DNA-3-methyladenine glycosylase is the target, a DNA repair enzyme that removes alkylated bases; the chain used here may be only one domain of it. The binder is a nanobody. Every structure, contact and change in binding described here is the output of a computational model, and none has been measured.

Target sequence: MDREELLAQMIATPAIDRDFNDWPEVLANYAECLVALQPRLPPEELERLVRVGADFYRTLARAEQYRHMSVWDEQQP

Starting nanobody: QVQLQESGGGLVQAGGSLRLSCAASGYTEVIYRMGWYRQAPGKEREFVAAINNLGNTNYADSVKGRFTISRDNAKNTVYLQMNSLKPEDTAVYYCAARVISLRGKTYWGQGTQVTVSS

Backbone model:
């Protein structure tokens, strides 16, 4: 499976209905996937995937800043 | 769980300054954004300022140019320098922390009273 096939699969895969304020949960789930994969990955591949996560964080944090994300969930579970 | 402790509130004359601090402890979750909200009697809680761990800041229009938020990452502590205080800044100020977690949570402090007299 090549990159374009994987991208198509990601787009076609059903996902949890989320709003933008849920992006920290998405990033946390990505990290959870890496924890599960870590024993089977060379250290350099894990580092590369951590860098992808860092890029996601910076992009999403910047988008949050642009949206004037002063609207935090004030309700406690 | 994250626990937040505010300090630095008090009584100050209009035109004066005050510095609030908020220290985070007991964390088992990654804090990525900390900030301040305030609530005056009979009003809804409103956003004041926030800072993320990249140093990006955000301010409510009503406090821009007067308040400055900063963070000491080594101490996991956020500060709010409040200058040119006005009576309308009178409120209970709450520290808030947003975490990276599977459940997407915001944690709140107990609040510190700020009173600005004429």
């Amino acid at each position: 499976m090549d990159r374009e096939e994987l991208l198509a699969q990601m787009i076609a895969t059903p996902a949890i209905d989320r709003d933008f304020n849920d992006w920290p949960e998405v990033l946390a789930n990505y990290a959870e996937c890496l924890v599960a994969l870590q024993p089977r990955l060379p250290p350099e591949e894990l580092e590369r995937l951590v860098r992808v996560g860092a890029d996601f964080y910076r992009t999403l944090a910047r988008a949050e800043q642009y949206r004037h994300m002063s609207v935090w969930d004030e309700q406690q579970p | 769980q994250v626990q937040l402790q505010e300090s630095g509130g008090g009584l100050v004359q209009a035109g004066g300054s005050l510095r609030l601090s908020c220290a985070a402890s007991g964390y088992t979750e990654v804090i990525y954004r900390m900030g301040w909200y305030r609530q005056a009697p009979g009003k809804e809680r409103e956003f004041v300022a926030a800072i993320n761990n990249l140093g990006n800041t955000n301010y409510a229009d009503s406090v821009k140019g007067r308040f400055t938020i900063s963070r000491d990452n080594a101490k996991n502590t956020v500060y709010l320098q409040m200058n040119s205080l006005k009576p309308e800044d009178t409120a209970v100020y709450y520290c808030a922390a947003r975490v990276i977690s599977l459940r997407g949570k915001t944690y709140w402090g107990q609040g510190t009273q700020v009173t600005v007299s004429s």

Residues are numbered sequentially along each chain. The site is mostly helical. W23, P24, L27 and A28 of the target form a greasy patch, with Y57 close by. Around them lie polar and charged residues: E25, E32, E64, Q65 and H68. The target's C-terminal tail, E74 to P77, forms another edge. In the starting design, Y32 in CDR1 and I100 in CDR3 cover the greasy patch, L54 in CDR2 sits against Y57 and R58, and L102 in CDR3 reaches A28 and N29. This design is the first baseline.

## N56D with A96G

With N56D (CDR2) and A96G (CDR3) in place, the binder is predicted to outbind the baseline. D56 still lies against the target's Q65, as N56 did, while position 96 trades a slight touch on W72 for one on P77. Elsewhere, the binder's Y37 gains a hydrogen bond to the backbone of Q75 and contact with Q76, and R98 forms a salt bridge with E64. The backbone bond from G104 to E25 is lost. These gains may explain the result, but the pair cannot be separated. Both substitutions carry forward into the new baseline.

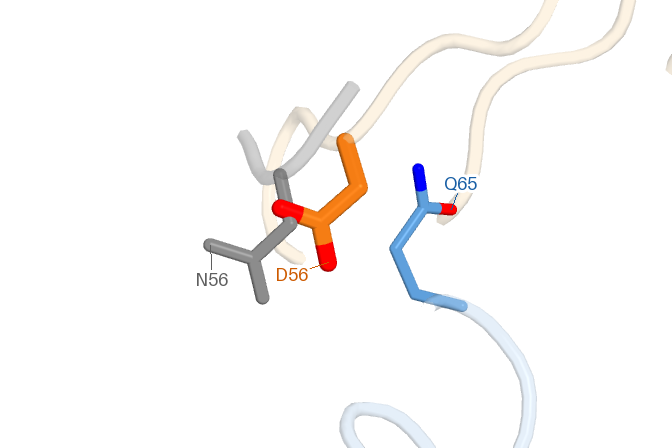
N56D in close-up, with the old side chain in gray, the new one in orange and the target's Q65 in blue. In every panel, a dashed line is a polar contact in that particular model; the discussion ignores those that don't recur across predictions.

## R33K with S101G

With R33K (CDR1) and S101G (CDR3) installed, the binder is expected to prove inferior to the baseline. In the baseline, R33 pairs with the target's E64 and also hydrogen-bonds to and covers H68. K33 keeps the salt bridge but leaves H68 for W72. G101 makes the same faint contacts as S101. The pose shifts, and Y37 loses its bonds to the backbone of Q75 and Q76. A plausible reading is that positive charge alone does not replace arginine's larger, multiply bonding head group. The baseline stands.

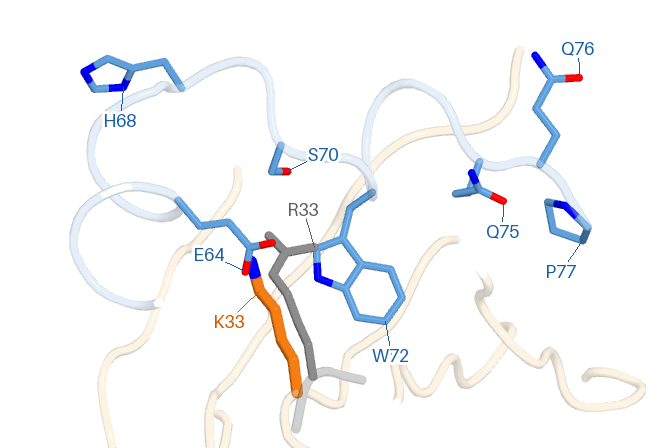
R33K in close-up, with the target's E64, H68, S70, W72, Q75, Q76 and P77.

## L54W with N58S

For L54W and N58S, both in CDR2, the model expects binding to fall a long way. In the baseline, L54 sits against the target's Y57 and R58, and N58 lies against H68. The candidate's placement on the target is too uncertain to compare contacts, so there is no reliable structural explanation. Tryptophan is much bulkier than leucine, which may matter, but N58S changes at the same time. Neither substitution is kept.

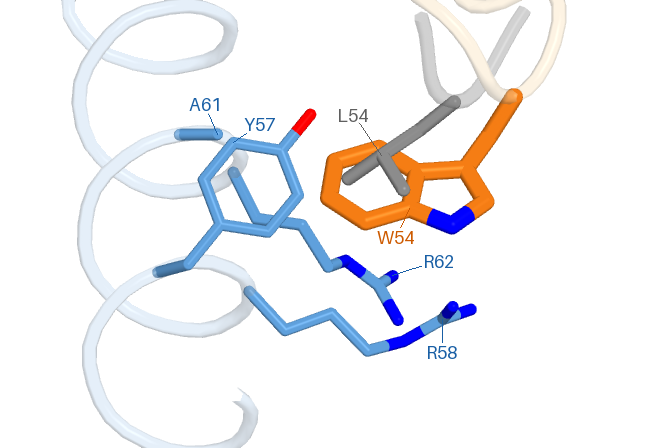
L54W in close-up, with the target's Y57, R58, A61 and R62.

## R33Q with T106E

Scored: R33Q (CDR1) and T106E (CDR3). Verdict: a predicted loss. Q33 only grazes the target's E64, giving up the salt bridge and the contacts with H68. At position 106, threonine's hydrogen bond to the backbone of P77 disappears, and glutamate finds no lasting partner. The pose moves, and Y37 again loses its bonds to the tail. Glutamine is polar but uncharged, so the missing charge opposite E64 is a likely contributor, though T106E may share the blame. The baseline is unchanged.

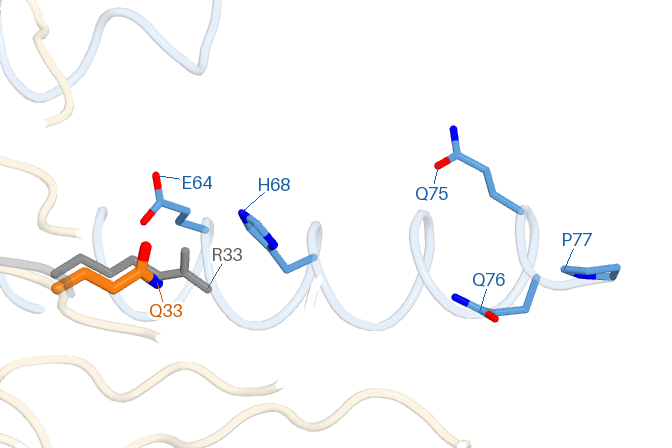
R33Q in close-up, with the target's E64, H68, Q75, Q76 and P77.

## Y32W with N58S

Y32W (CDR1) and N58S (CDR2) vs. the baseline: much weaker, by the model's prediction. W32 still covers the target's W23, Y57 and E64 and adds A61, but it loses P24 and the hydrogen bond that Y32 makes to E64. S58 swaps N58's contact with H68 for a light touch on Q65. The larger aromatic ring evidently does not compensate in the model, perhaps because the polar bond to E64 is gone. The two effects remain entangled, and the baseline stays.

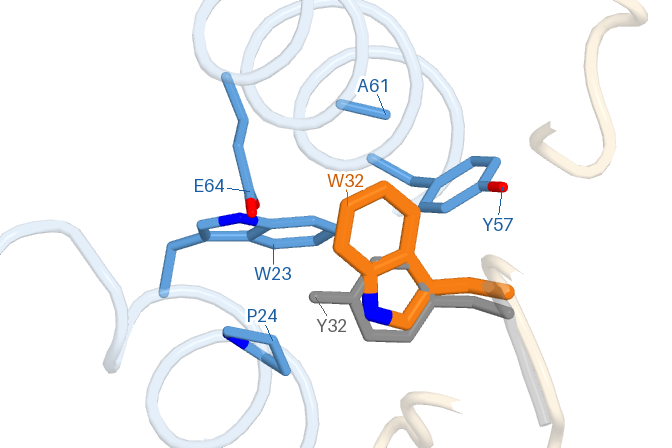
Y32W in close-up, with the target's W23, P24, Y57, A61 and E64.

## N52F with N53G

If N52F and N53G, neighbors in CDR2, are applied to the binder, binding is predicted to go down. F52 settles against the target's Q65, where N52 had only grazed A61 and Q65, and the backbone of G53 bonds to Y57. D56 also gains a hydrogen bond to Q65. Yet the whole pose shifts: R33 no longer covers H68, and Y37 loses its bonds to the backbone of Q75 and Q76. The new local contacts seem not to repay those losses. This candidate is set aside.

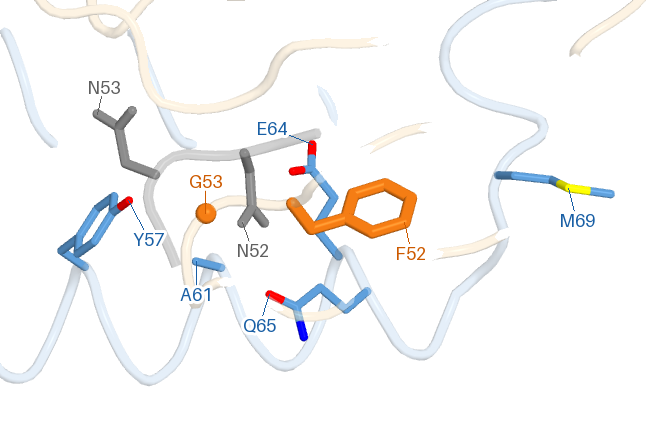
N52F and N53G in close-up, with the target's Y57, A61, E64, Q65 and M69.

## Y32F with G96E

With Y32F (CDR1) and G96E (CDR3) in place, the binder is predicted to underperform the baseline by a wide margin. F32 keeps its contacts with the target's W23, P24 and Y57, but without a hydroxyl it cannot make the hydrogen bond to E64. E96 has no stable contact. Y37 loses its bond to the backbone of Q75, and R98 its bond to the backbone of N21. The lost polar contact at position 32 probably hurts, though G96E could be responsible for part of the drop. The baseline holds.

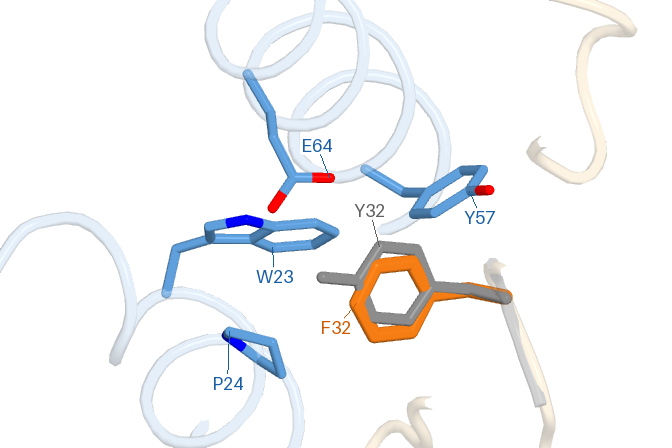
Y32F in close-up, with the target's W23, P24, Y57 and E64.

## R33E with N58D

With R33E (CDR1) and N58D (CDR2) installed, the binder is expected to prove far inferior. E33 places a negative charge near the target's own E64, where arginine had formed a salt bridge, and it now lies against W72. D58 loses contact with H68. The pose shifts, and Y32 gives up its contact and hydrogen bond with E64. Repulsion between like charges is the likeliest reason, although N58D comes along with it. Neither change is carried forward.

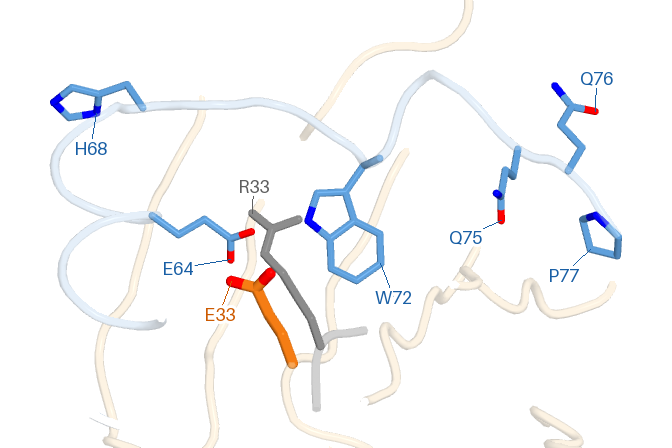
R33E in close-up, with the target's E64, H68, W72, Q75, Q76 and P77.

## L54R with I100S

For L54R (CDR2) and I100S (CDR3), the model expects binding to fall sharply. Both baseline side chains are greasy: L54 sits against the target's Y57 and R58, and I100 covers W23, P24, L27 and A28. The candidate has no dependable pose, so its new contacts cannot be read. Replacing two hydrophobic side chains with a charged one and a small polar one plausibly weakens the hold on this surface. The baseline remains.

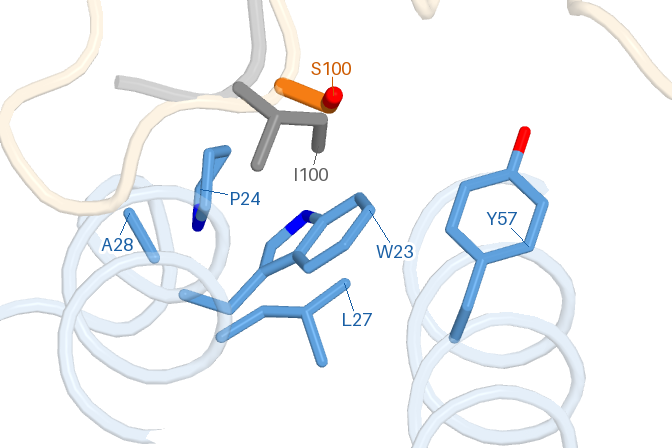
I100S laid onto the earlier design's pose, with the target's W23, P24, L27, A28 and Y57.

## Y32H with T57Q

Scored: Y32H (CDR1) and T57Q (CDR2). Verdict: a predicted gain. H32 covers the target's W23 and Y57 and hydrogen-bonds to both Y57 and E64; Y32 had bonded only to E64, though it also touched P24. Q57 keeps the backbone bond to Q65. G104 recovers its backbone bond to E25, while R98 loses its salt bridge with E64. A smaller aromatic ring with polar atoms seems to suit this mixed spot, but T57Q may contribute. Both substitutions join the baseline.

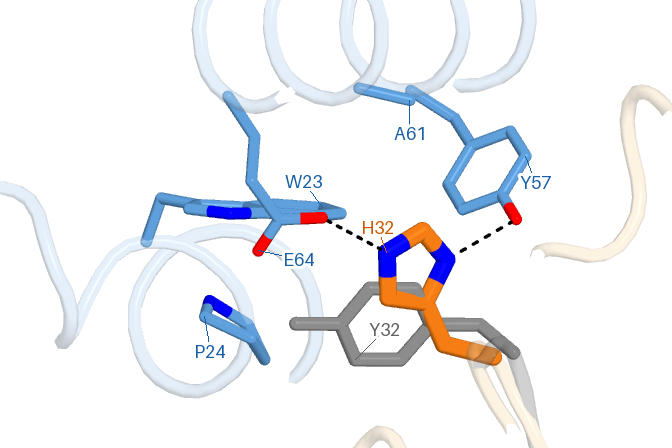
Y32H in close-up, with the target's W23, P24, Y57, A61 and E64.

## G35E with L102M

G35E (CDR1) and L102M (CDR3) vs. the baseline: weaker, the model predicts. Position 35 has no stable target contact before or after. M102 still lies against the target's A28 and E32 but drops N29, which L102 also covers. R98 regains a salt bridge with E64, yet the pose shifts. The one lost contact is a thin explanation, and the added charge at position 35 could act through the binder itself. The baseline is retained.

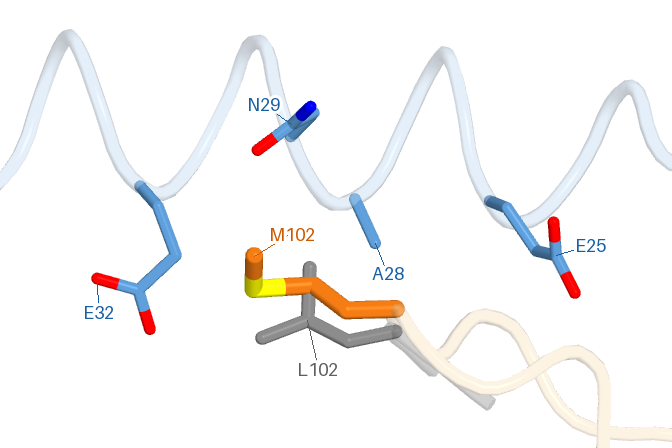
L102M in close-up, with the target's E25, A28, N29 and E32.

## L54V with D56L

If L54V and D56L, both in CDR2, are applied to the binder, binding is predicted to go down steeply. V54 touches the same target residues as L54, Y57 and R58. L56 stays against Q65 and adds R62, and N53 moves onto Y57. On contacts alone this looks no poorer, so they do not account for the size of the drop. The candidate is not adopted.

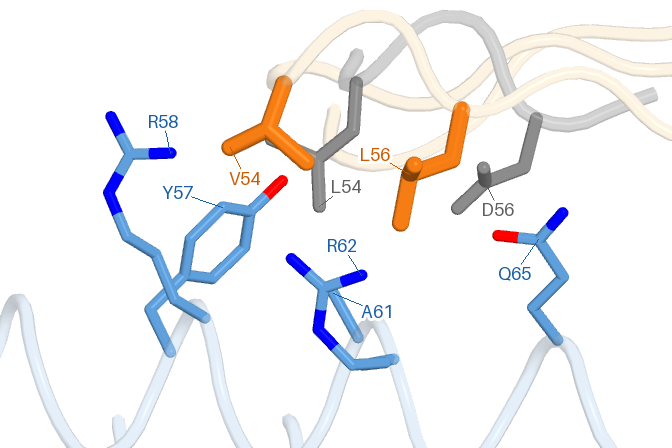
L54V and D56L in close-up, with the target's Y57, R58, A61, R62 and Q65.

## N58Y with I100W

With N58Y (CDR2) and I100W (CDR3) in place, the binder is predicted to fall far short of the baseline. There, N58 hydrogen-bonds to the target's Q65, and I100 covers W23, P24, L27 and A28. The model cannot settle on a trustworthy pose for the candidate, so the contacts offer no direct explanation. Both new side chains are much larger, and crowding is a reasonable suspicion. The baseline carries on.

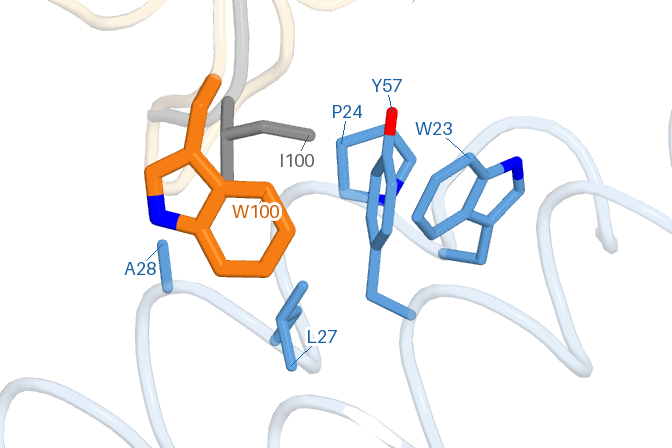
I100W laid onto the earlier design's pose, with the target's W23, P24, L27, A28 and Y57.

## S101T with L102F

With S101T and L102F, adjacent in CDR3, installed, the binder is expected to prove far inferior. T101 keeps the slight touches of S101, and F102 covers the same target residues as L102: A28, N29 and E32. The damage appears next door, where I100 loses L27 and A28 and G104 loses its backbone bond to E25. The extra bulk may disturb the loop, but either substitution could be the source. The baseline does not change.

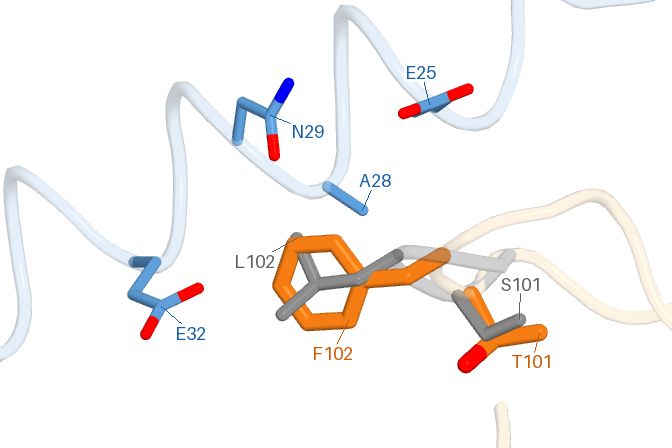
L102F and S101T in close-up, with the target's E25, A28, N29 and E32.

## N53V with R103Y

For N53V (CDR2) and R103Y (CDR3), the model expects binding to hold about level. V53 grazes the target's Y57 just as N53 did, and Y103 grazes E25 as R103 did. T106 gains contact with P77. Neither position bears much of the interface, which fits the flat result. With no predicted advantage, the pair is not carried forward.

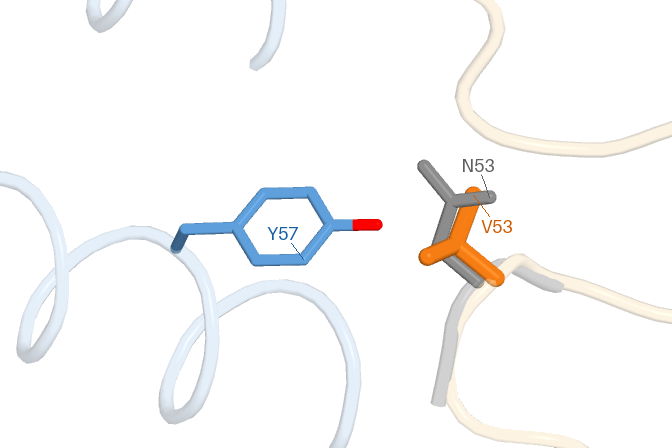
N53V in close-up, with the target's Y57.

## G104H with T106Y

Scored: G104H and T106Y, both in CDR3. Verdict: a predicted gain. Y106 hydrogen-bonds to the target's Q76 and covers Q76 and P77, where T106 had only skimmed P77. H104 has no steady contact, and the backbone bond from G104 to E25 goes. Nearby, K105 forms a salt bridge with D22, R33 bonds to the backbone of P77, and R98 reaches P24. Tyrosine's large, polar aromatic side chain probably helps on the tail, but G104H is not isolated. Both substitutions enter the baseline.

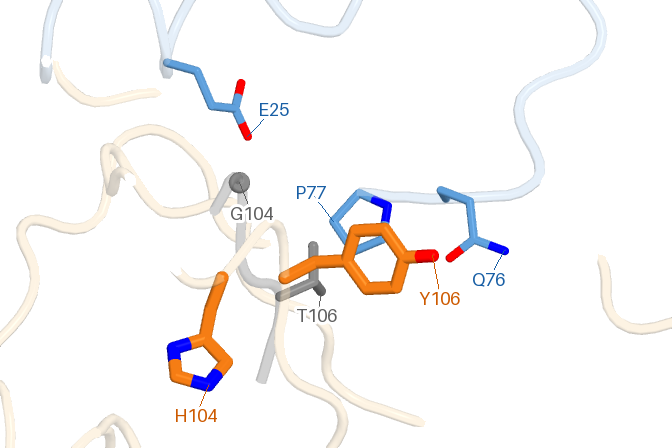
T106Y and G104H in close-up, with the target's E25, Q76 and P77.

## N53G with S101P

N53G (CDR2) and S101P (CDR3) vs. the baseline: far weaker, by prediction. G53 still only grazes the target's Y57, while P101 loses the light touches S101 made on E25 and A28. R33 loses its hydrogen bond to H68, N58 its contact with H68, and I100 its contact with L27. L54 gains A61, and R98 pairs with E64, without apparent compensation. Proline restricts the backbone, which may disturb CDR3, though N53G remains a possible contributor. The baseline stays as it was.

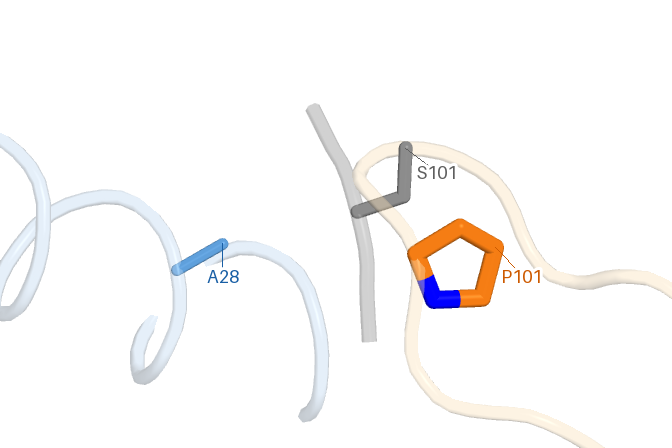
S101P in close-up, with the target's A28.

## The resulting design

The best design carries N56D, A96G, Y32H, T57Q, G104H and T106Y, and is predicted to bind far better than the starting nanobody. The model is moderately confident in its interface.

Final nanobody: QVQLQESGGGLVQAGGSLRLSCAASGYTEVIHRMGWYRQAPGKEREFVAAINNLGDQNYADSVKGRFTISRDNAKNTVYLQMNSLKPEDTAVYYCGARVISLRHKYYWGQGTQVTVSS

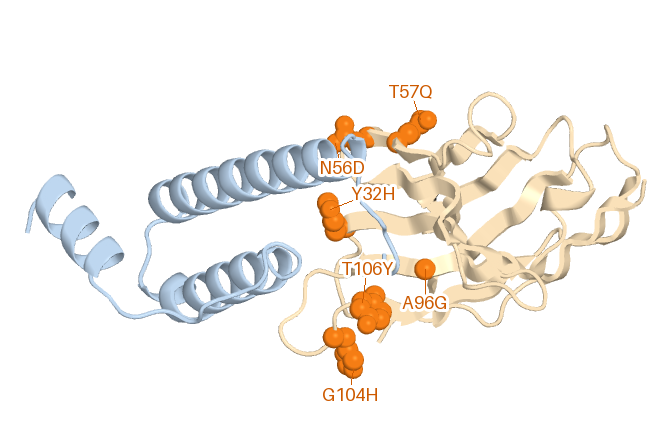
The whole final complex, with the target in pale blue, the binder in pale orange and the side chains that differ from the start as orange spheres.

## What this target wants from a binder

The predictions favor arginine at position 33, facing E64, H68 and the acidic tail: lysine, glutamine and glutamate all fare worse, each alongside another substitution. Position 32 favors an aromatic side chain that can also hydrogen-bond beside W23, Y57 and E64. Histidine appears in a gain, tryptophan and phenylalanine in large losses.

The greasy contacts favor being left alone. L54, I100 and L102 lose in every variant tried, whether larger, smaller or more polar, though always in pairs. In CDR2, D56 against Q65 accompanies a gain and leucine there a large loss, while every replacement of N58 sits in a heavily losing pair. Position 53 seems more tolerant, since valine is neutral, but glycine appears only in losing pairs. Changes at S101 also appear only in losses, despite its faint contacts.

On the tail, position 106 favors a tyrosine that can cover Q76 and P77, and glutamate is best avoided. For the next candidate, the predictions favor keeping these anchors and testing paired substitutions singly, since none of these effects has been cleanly isolated.